The target is a quercetin dioxygenase-like cupin family protein from bacteria, and the binder is a nanobody. Residues are numbered sequentially along each chain as shown, not by an antibody scheme.

Target sequence: MKRLVLAAASLLPVFAACAQQAPQAQEQQMRIQRNGSQPSQKGPADWFTGSVRIDPLTIAEDPRFGVASVTFEPGARTAWHTHPLGQTLIVTAGLGWTQCEGEAVVEIRPGDVIWCPPGHRHWHGASPGSAMTHIAIQESLNGKMVEWFEHVPDAVYLAGPAEAR

Starting nanobody: QVQLQESGGGLVQAGGSLRLSCTASGRIKSIYAMGWFRQAPGKEREFVATVRWSDDNTDYADSVKGRFTISRDNAKNTVYLQMNSLKPEDTAVYYCAASSNFFVYIRRYYGYWGQGTQVTVSS

In silico complex, binder last:
């Protein structure tokens, strides 16, 4: 039995109580999107070379950032692109390659976290011999999350990361 | 940048039809989807219809399903909204919008907008 009658912090002026209003109490509950319950999307040929699968993961009602799991078949990669507020990649499976413009191609592996700074052109994808999956997270700036440029030609892609020592 | 130019708005009697057009120019490779939103006086801008640029996948607000059809002509970088069986409740400013990301039902994720075109449905 309890008797807890609480009338929360409304009566304690000495404390800096932050009264958090539920922004829209109706219709906001915990949501679970089960793995495999939603159709995948094919990566558009304008933005990808090779076969790419996109699985959106953002299920909030009015999300502030986009989250997707992106799976690249061997040899598949993005075009060059930029993010106005940067992009975080988290590799979850396979073996990936990535490059910021003007730098060498770098290998990325499961558990790696990659930060792509705002405005920097880059690409990412699978290695030539192995698929890769990463989570991508980016914020919107006035409705814009990404700008796409030209495809990465095989010659640039196959330059590859510096050989292991 | 992407620029969007709408046309085709006007006055029509209830039960009539109009066709809106929106042409994209500029860095059109950044477009994932294009669509239409509308705003009636005193109301928030609401989703109407969208079409994905890569595969013509379409979706519609429930209030317009069966009456409106969105389509695209990639050769002209243009989307169309065919509006049939118009009702006075369809009266609004219609905005063409383009998105560069995968979340095409959310207004916050449309970064490119046209100036709007008025559609008025008289009873």
């Amino acid at each position: 039995m309890k008797r807890l009658v609480l009338a929360a912090a409304s009566l304690l002026p000495v404390f800096a109580a932050c009264a958090q209003q539920a922004p829209q109490a109706q219709e906001q509950q915990m949501r679970i999107q089960r793995n495999g319950s939603q159709p995948s999307q094919k990566g558009p040929a304008d933005w990808f070379t090779g076969s790419v699968r996109i699985d959106p993961l953002t299920i909030a009602e009015d999300p502030r950032f986009g989250v997707a799991s992106v799976t690249f078949e061997p040899g598949a990669r993005t075009a060059w692109h930029t993010h106005p507020l940067g992009q975080t990649l988290i590799v979850t499976a396979g073996l990936g390659w990535t490059q910021c413009e003007g730098e060498a191609v770098v290998e990325i592996r499961p558990g790696d976290v990659i930060w792509c700074p705002p405005g920097h052109r880059h690409w990412h994808g699978a290695s030539p011999g192995s698929a890769m999956t990463h989570i991508a997270i980016q914020e919107s700036l006035n409705g814009k999350m990404v700008e796409w440029f030209e495809h990465v030609p095989d010659a640039v892609y196959l330059a590859g990361p510096a050989e292991a020592r | 940048q992407v620029q969007l130019q709408e046309s085709g708005g006007g006055l029509v009697q209830a039960g009539g039809s109009l066709r809106l057009s929106c042409t994209a120019s500029g860095r059109i490779k950044s477009i994932y989807a294009m669509g239409w939103f509308r705003q009636a006086p005193g109301k928030e801008r609401e989703f109407v219809a969208t079409v994905r640029w890569s595969d013509d996948n379409t979706d519609y607000a429930d209030s317009v399903k069966g009456r409106f059809t969105i389509s695209r002509d990639n050769a002209k970088n243009t989307v169309y909204l065919q509006m049939n069986s118009l009702k006075p409740e369809d009266t609004a400013v219609y905005y063409c919008a383009a998105s560069s990301n995968f979340f095409v039902y959310i207004r916050r994720y449309y970064g490119y907008w046209g100036q709007g075109t008025q559609v008025t449905v008289s009873s």

All structures and outcomes below were computed by modelling; nothing was measured in a lab, so whether any of these designs really binds is unknown.

The first candidate put tyrosine in place of Arg108, in the binder's CDR3. The result was neither a predicted gain nor a predicted loss, so the starting design stayed the running best. Arg108 had formed a salt bridge with the target's Asp62 while sitting close to the like-charged Arg64 of the target. Tyr108 gave up the salt bridge and packed against the target's Pro63 instead. Aromatic packing on a proline may have made up for the lost charge pairing, particularly as the arginine also had a like charge nearby.

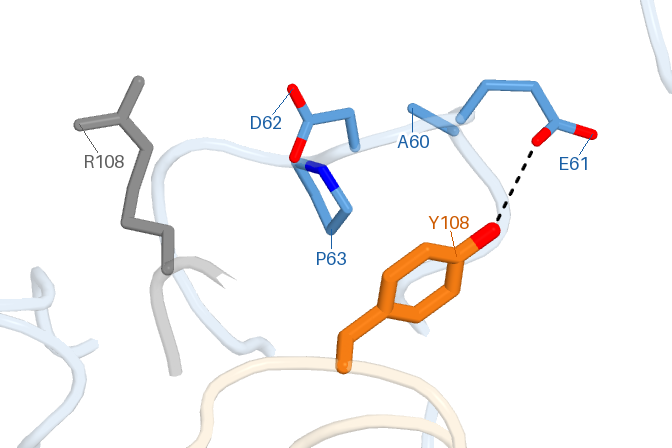
Tyrosine in place of binder Arg108, near target residues Ala60, Glu61, Asp62 and Pro63, with the old side chain in gray, the new one in orange and the target's residues in blue. Only one of the repeated predictions is pictured each time, with dashes for its possible hydrogen bonds; only those that persist from model to model count as bonds in the text.

Next came aspartate in place of Asn101, also in CDR3. Again there was no real predicted change, and the starting design was kept. Asn101 had rested against the target's Met145, and Asp101 did the same. The two side chains are nearly the same size, and the added negative charge found no new partner on the target, which probably explains why so little moved.

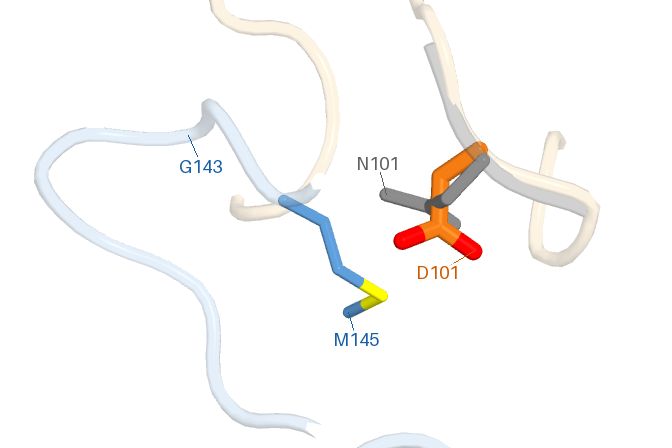
Aspartate in place of binder Asn101, shown with target residues Gly143 and Met145.

The third candidate carried isoleucine in place of Phe103, in the middle of CDR3. This was a predicted gain, and it became the running best. Phe103 had packed on the target's Thr58 and Gly66; Ile103 kept Thr58 and exchanged Gly66 for Pro56. Nearby, the backbone of the binder's Phe102 picked up a hydrogen bond to the target's Gln41, while the binder's Tyr109 lost a hydrogen bond to the backbone of Pro63 and its packing on Ser140. A smaller greasy side chain seems to suit this nonpolar patch better than a bulky ring, though the shifts around it may also have counted.

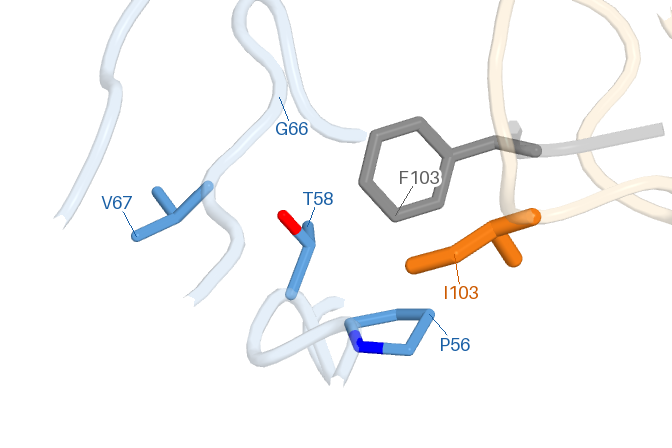
Isoleucine in place of binder Phe103, beside target residues Pro56, Thr58, Gly66 and Val67.

With Ile103 in place, the following candidate tried serine in place of Arg52, in CDR2. It brought a predicted loss and was dropped. In the running best, Arg52 made only slight contact with the target's Gln41, and Ser52 had no steady contact at all. The binder's Phe102 also moved its packing from the target's Trp47 to Ala68, while Tyr109 gained a hydrogen bond to the backbone of Gly66. Serine is too short to reach as far as arginine, which is a likely part of the answer, but such a light contact doesn't fully account for the loss.

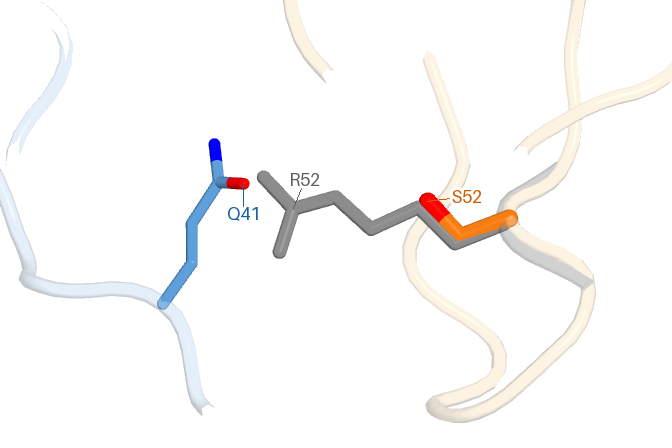
Serine in place of binder Arg52, near target residue Gln41.

The same position was then given alanine in place of Arg52. This too was a predicted loss, and the running best didn't change. Ala52 had no steady contact with the target, and the binder's Phe102 again let go of the target's Trp47, this time packing on Pro56. Serine and alanine differ in polarity but are both short and uncharged, so what they share is the absence of arginine's long, charged side chain. That is the likelier common cause.

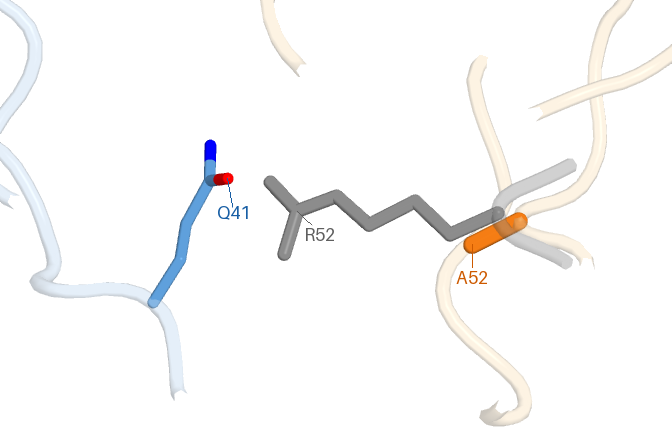
Alanine in place of binder Arg52, near target residue Gln41.

Attention moved to CDR1, with asparagine in place of Ser30. Here the model showed a predicted gain, and this candidate became the running best. Ser30 had made a hydrogen bond to the backbone of the target's Trp148. Asn30 kept that bond and also packed on the target's Glu147. The changes elsewhere were mixed: the Phe102 backbone lost its bond to the target's Gln41, for instance, while Tyr109 regained one to the backbone of Pro63. The simplest reading is that asparagine stays polar enough for the hydrogen bond while offering slightly more surface.

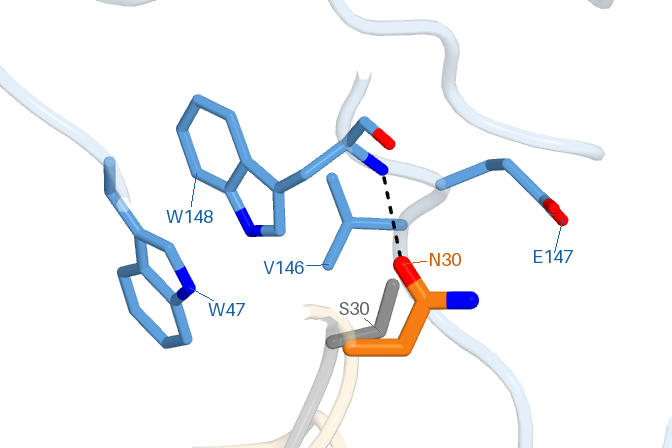
Asparagine in place of binder Ser30, shown with target residues Trp47, Val146, Glu147 and Trp148.

The neighbouring position was tested with glycine in place of Ile31. The outcome was a large predicted loss, so the Asn30 design remained the running best. Ile31 had only grazed the target's Trp47. With Gly31, the model could not settle on a reliable placement of the binder, so there are no new contacts worth interpreting. Glycine removes the whole nonpolar side chain and makes the loop more flexible, either of which could matter, but the old contact alone doesn't explain so large a drop.

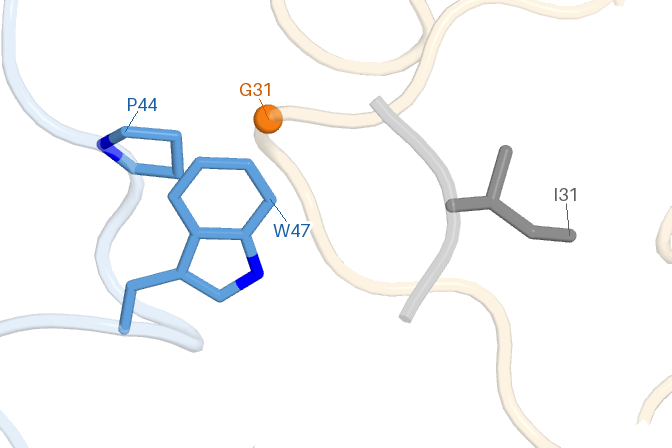
Glycine in place of binder Ile31, near target residues Pro44 and Trp47, with the variant laid onto the earlier design's pose.

Back in CDR3, another candidate had tyrosine in place of Asn101. It showed no meaningful predicted difference, and the running best stood. By now Asn101 was hydrogen-bonded to the target's Ser140 as well as packing on Met145. Tyr101 still packed on Met145, added Gly66, and formed a hydrogen bond to the backbone of Val67 in place of the one to Ser140. Meanwhile the binder's Tyr109 lost its hydrogen bond to the backbone of Pro63 and its packing on Ser140. The larger ring's new contacts were probably offset by those given up.

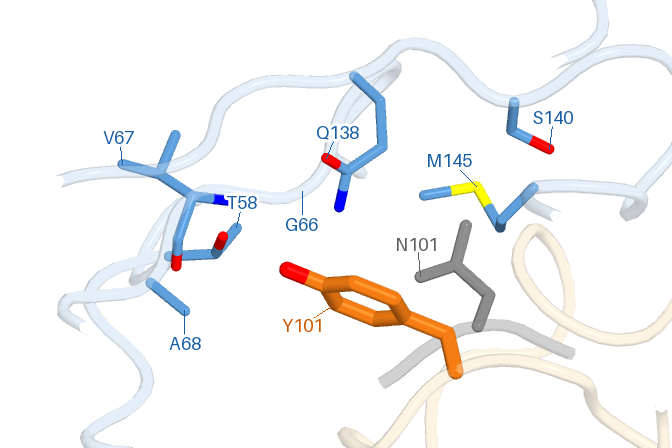
Tyrosine in place of binder Asn101, among target residues Thr58, Gly66, Val67, Ala68, Gln138, Ser140 and Met145.

Ile31 came up again, now with glutamate in its place. This was another large predicted loss, and the candidate was set aside. Glu31 did form a salt bridge with the target's Lys144. At the same time, the binder's Arg27 lost its packing on the target's Glu147 and its hydrogen bond to the backbone of Trp148, and the backbone of Lys29 lost its bond to Trp47. Glycine and glutamate have little in common except that neither supplies isoleucine's nonpolar bulk, so that bulk appears to be what the loop needs, and one new salt bridge did not replace it.

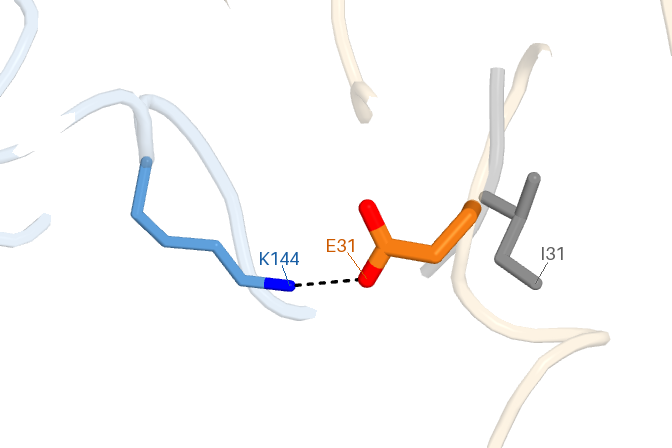
Glutamate in place of binder Ile31, shown with target residue Lys144.

One position along, the next candidate used tryptophan in place of Tyr32. The prediction was level with the running best, which therefore stayed. Tyr32 had hydrogen-bonded to the target's Gln41 and packed on Trp47. Trp32 packed more widely, on Gln41, Pro44, Trp47 and Ile54 of the target, but without the hydrogen bond. The broader aromatic surface and the lost polar contact may simply have balanced out.

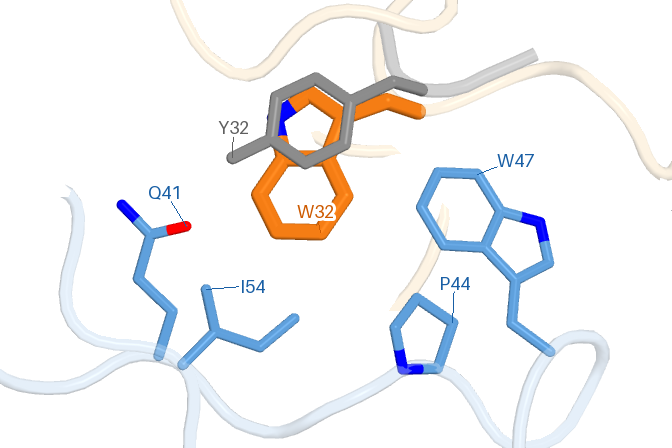
Tryptophan in place of binder Tyr32, near target residues Gln41, Pro44, Trp47 and Ile54.

The same site then received asparagine in place of Tyr32. It gave a predicted gain and became the running best. Asn32 kept only the packing on the target's Trp47 and lost the hydrogen bond to Gln41. The binder's Phe102, however, now packed on the target's Gln41 and Pro44, and its backbone bonded to Gln41 once more. There were costs too, including the loss of Asn101's packing on Met145. A smaller side chain at position 32 may leave room for Phe102, something the equally bulky tryptophan would not do.

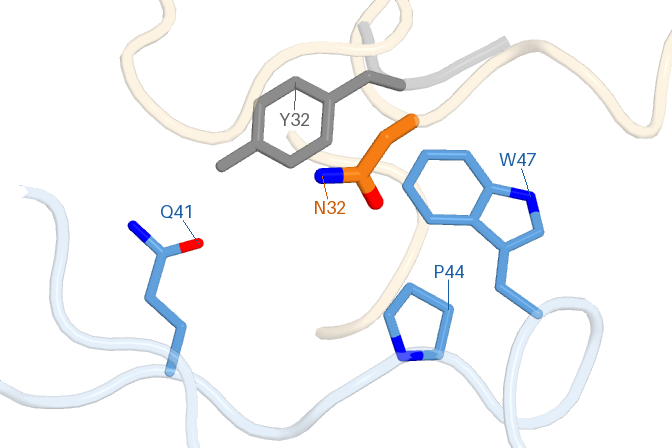
Asparagine in place of binder Tyr32, shown with target residues Gln41, Pro44 and Trp47.

In CDR3 again, histidine was placed at position 109 instead of Tyr109. That was a predicted loss, and the Asn32 design was retained. Tyr109 had been deeply involved: it hydrogen-bonded to the target's Thr58 and to the backbone of Phe65, and packed on Pro63, Phe65, Gly66 and Met145. His109 instead packed on Arg64 and bonded to Ser140 and the backbone of Pro63. Phe102 also lost its contacts with Gln41 and Pro44. Histidine's smaller, more polar ring looks like a poor substitute in a largely nonpolar pocket.

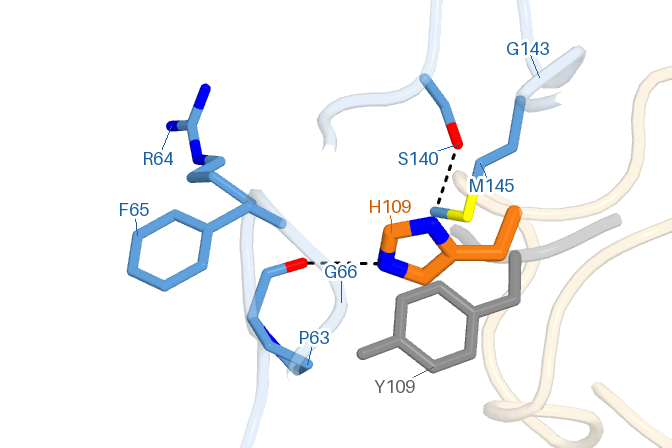
Histidine in place of binder Tyr109, among target residues Pro63, Arg64, Phe65, Gly66, Ser140, Gly143 and Met145.

A further candidate had asparagine in place of Gly111, near the end of CDR3. The model returned a large predicted loss, and the replacement was not kept. Gly111 had paired backbone to backbone with the target's Gly143. Asn111 packed on Gly143 and Lys144, but that hydrogen bond disappeared, along with Tyr109's bond to Thr58 and the packing of the binder's Tyr112 on Lys144. Where two backbones meet this closely, any side chain is likely to get in the way.

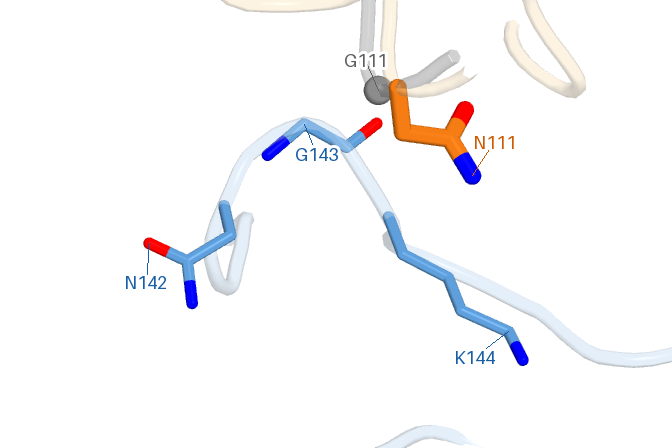
Asparagine in place of binder Gly111, near target residues Asn142, Gly143 and Lys144.

Position 101 returned with serine in place of Asn101. Predicted binding was essentially unchanged, and so was the running best. Asn101 was by this stage only brushing the target's Met145, and Ser101 made no steady contact. With so little contact to lose, a neutral result is unsurprising.

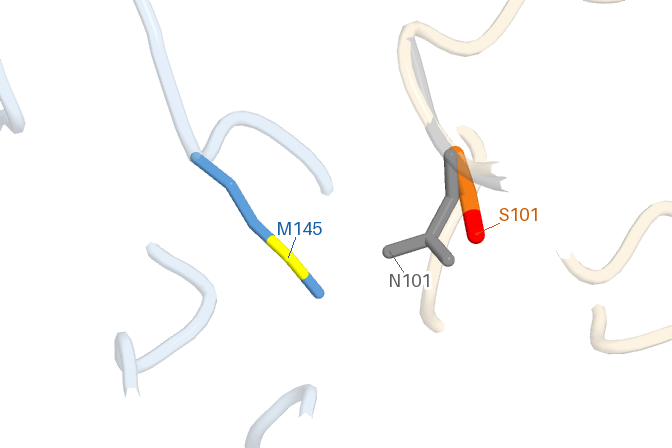
Serine in place of binder Asn101, near target residue Met145.

Phenylalanine in place of Tyr109 followed. It neither gained nor lost in the prediction, leaving the running best as it was. Phe109 kept the packing on the target's Pro63, Phe65, Gly66 and Met145 and added Thr58, while losing both of tyrosine's hydrogen bonds, to Thr58 and to the backbone of Phe65. Since histidine had disrupted that packing and phenylalanine preserved it, the nonpolar ring seems to matter more here than the hydroxyl.

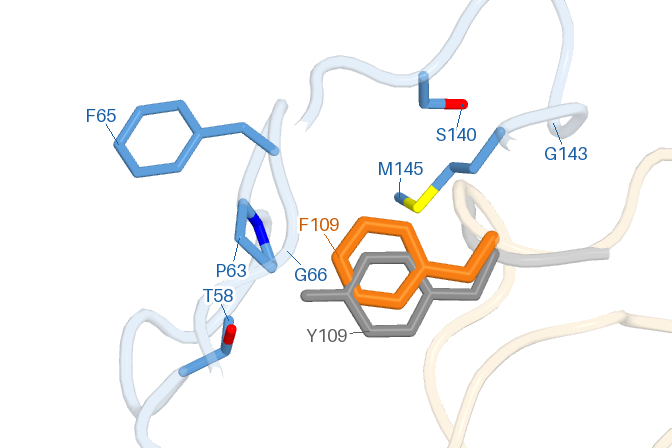
Phenylalanine in place of binder Tyr109, among target residues Thr58, Pro63, Phe65, Gly66, Ser140, Gly143 and Met145.

The next candidate placed histidine at position 30 instead of Asn30. It was a predicted loss, so asparagine was kept. Asn30 had hydrogen bonds to the target's Glu147 and to the backbone of Trp148, plus packing on Glu147. His30 packed on both target residues but made neither hydrogen bond. The binder's Lys29 also stopped packing on Trp148. Extra ring contact apparently didn't compensate for the missing polar ones.

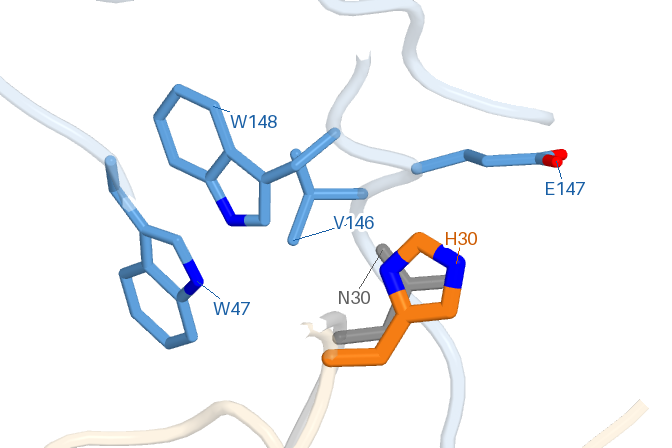
Histidine in place of binder Asn30, shown with target residues Trp47, Val146, Glu147 and Trp148.

That was the end of the run. The overall best carries Asn30, Asn32 and Ile103, and was a large predicted gain over the starting design.

Best design: QVQLQESGGGLVQAGGSLRLSCTASGRIKNINAMGWFRQAPGKEREFVATVRWSDDNTDYADSVKGRFTISRDNAKNTVYLQMNSLKPEDTAVYYCAASSNFIVYIRRYYGYWGQGTQVTVSS

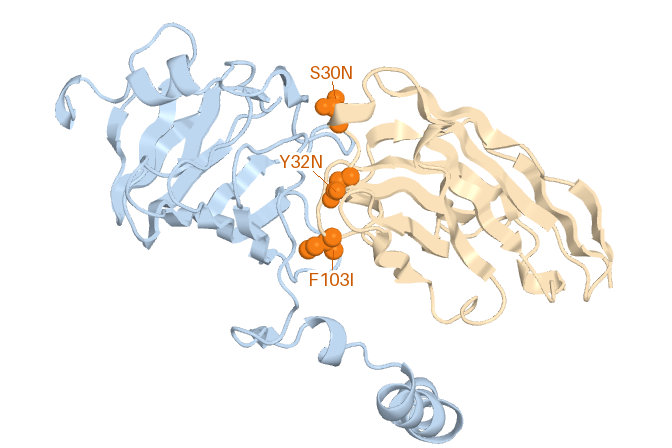
The whole final complex, with the target in pale blue, the binder in pale orange and the side chains that differ from the start as orange spheres.

Taken together, the predictions favor a binder that covers the target's nonpolar patch with CDR3 and meets the strand around Glu147 and Trp148 with CDR1. At position 30 they favor a small polar side chain, with asparagine ahead of both serine and histidine. Position 31 should stay nonpolar and bulky: glycine and glutamate both cost a great deal, even though isoleucine hardly touches the target. At position 32, compact asparagine did better than either large aromatic, so more contact at one residue is not automatically better. Arg52 is worth keeping, since both short replacements lost ground, though its contacts only partly say why.

In CDR3, isoleucine is favored over phenylalanine at 103, position 109 wants a tyrosine or phenylalanine ring rather than histidine, and 111 should remain glycine beside the target's Gly143. Position 101 is forgiving, having accepted aspartate, tyrosine and serine without much change, and Arg108 could be exchanged for tyrosine, at least in the starting design. Arg27, Lys29 and Phe102 make many of the modelled contacts in the best design, but none of them was varied, so their importance is only suggested. The main things to avoid are a charge or a missing side chain at 31, any bulk at 111, and trading away the nonpolar ring at 109.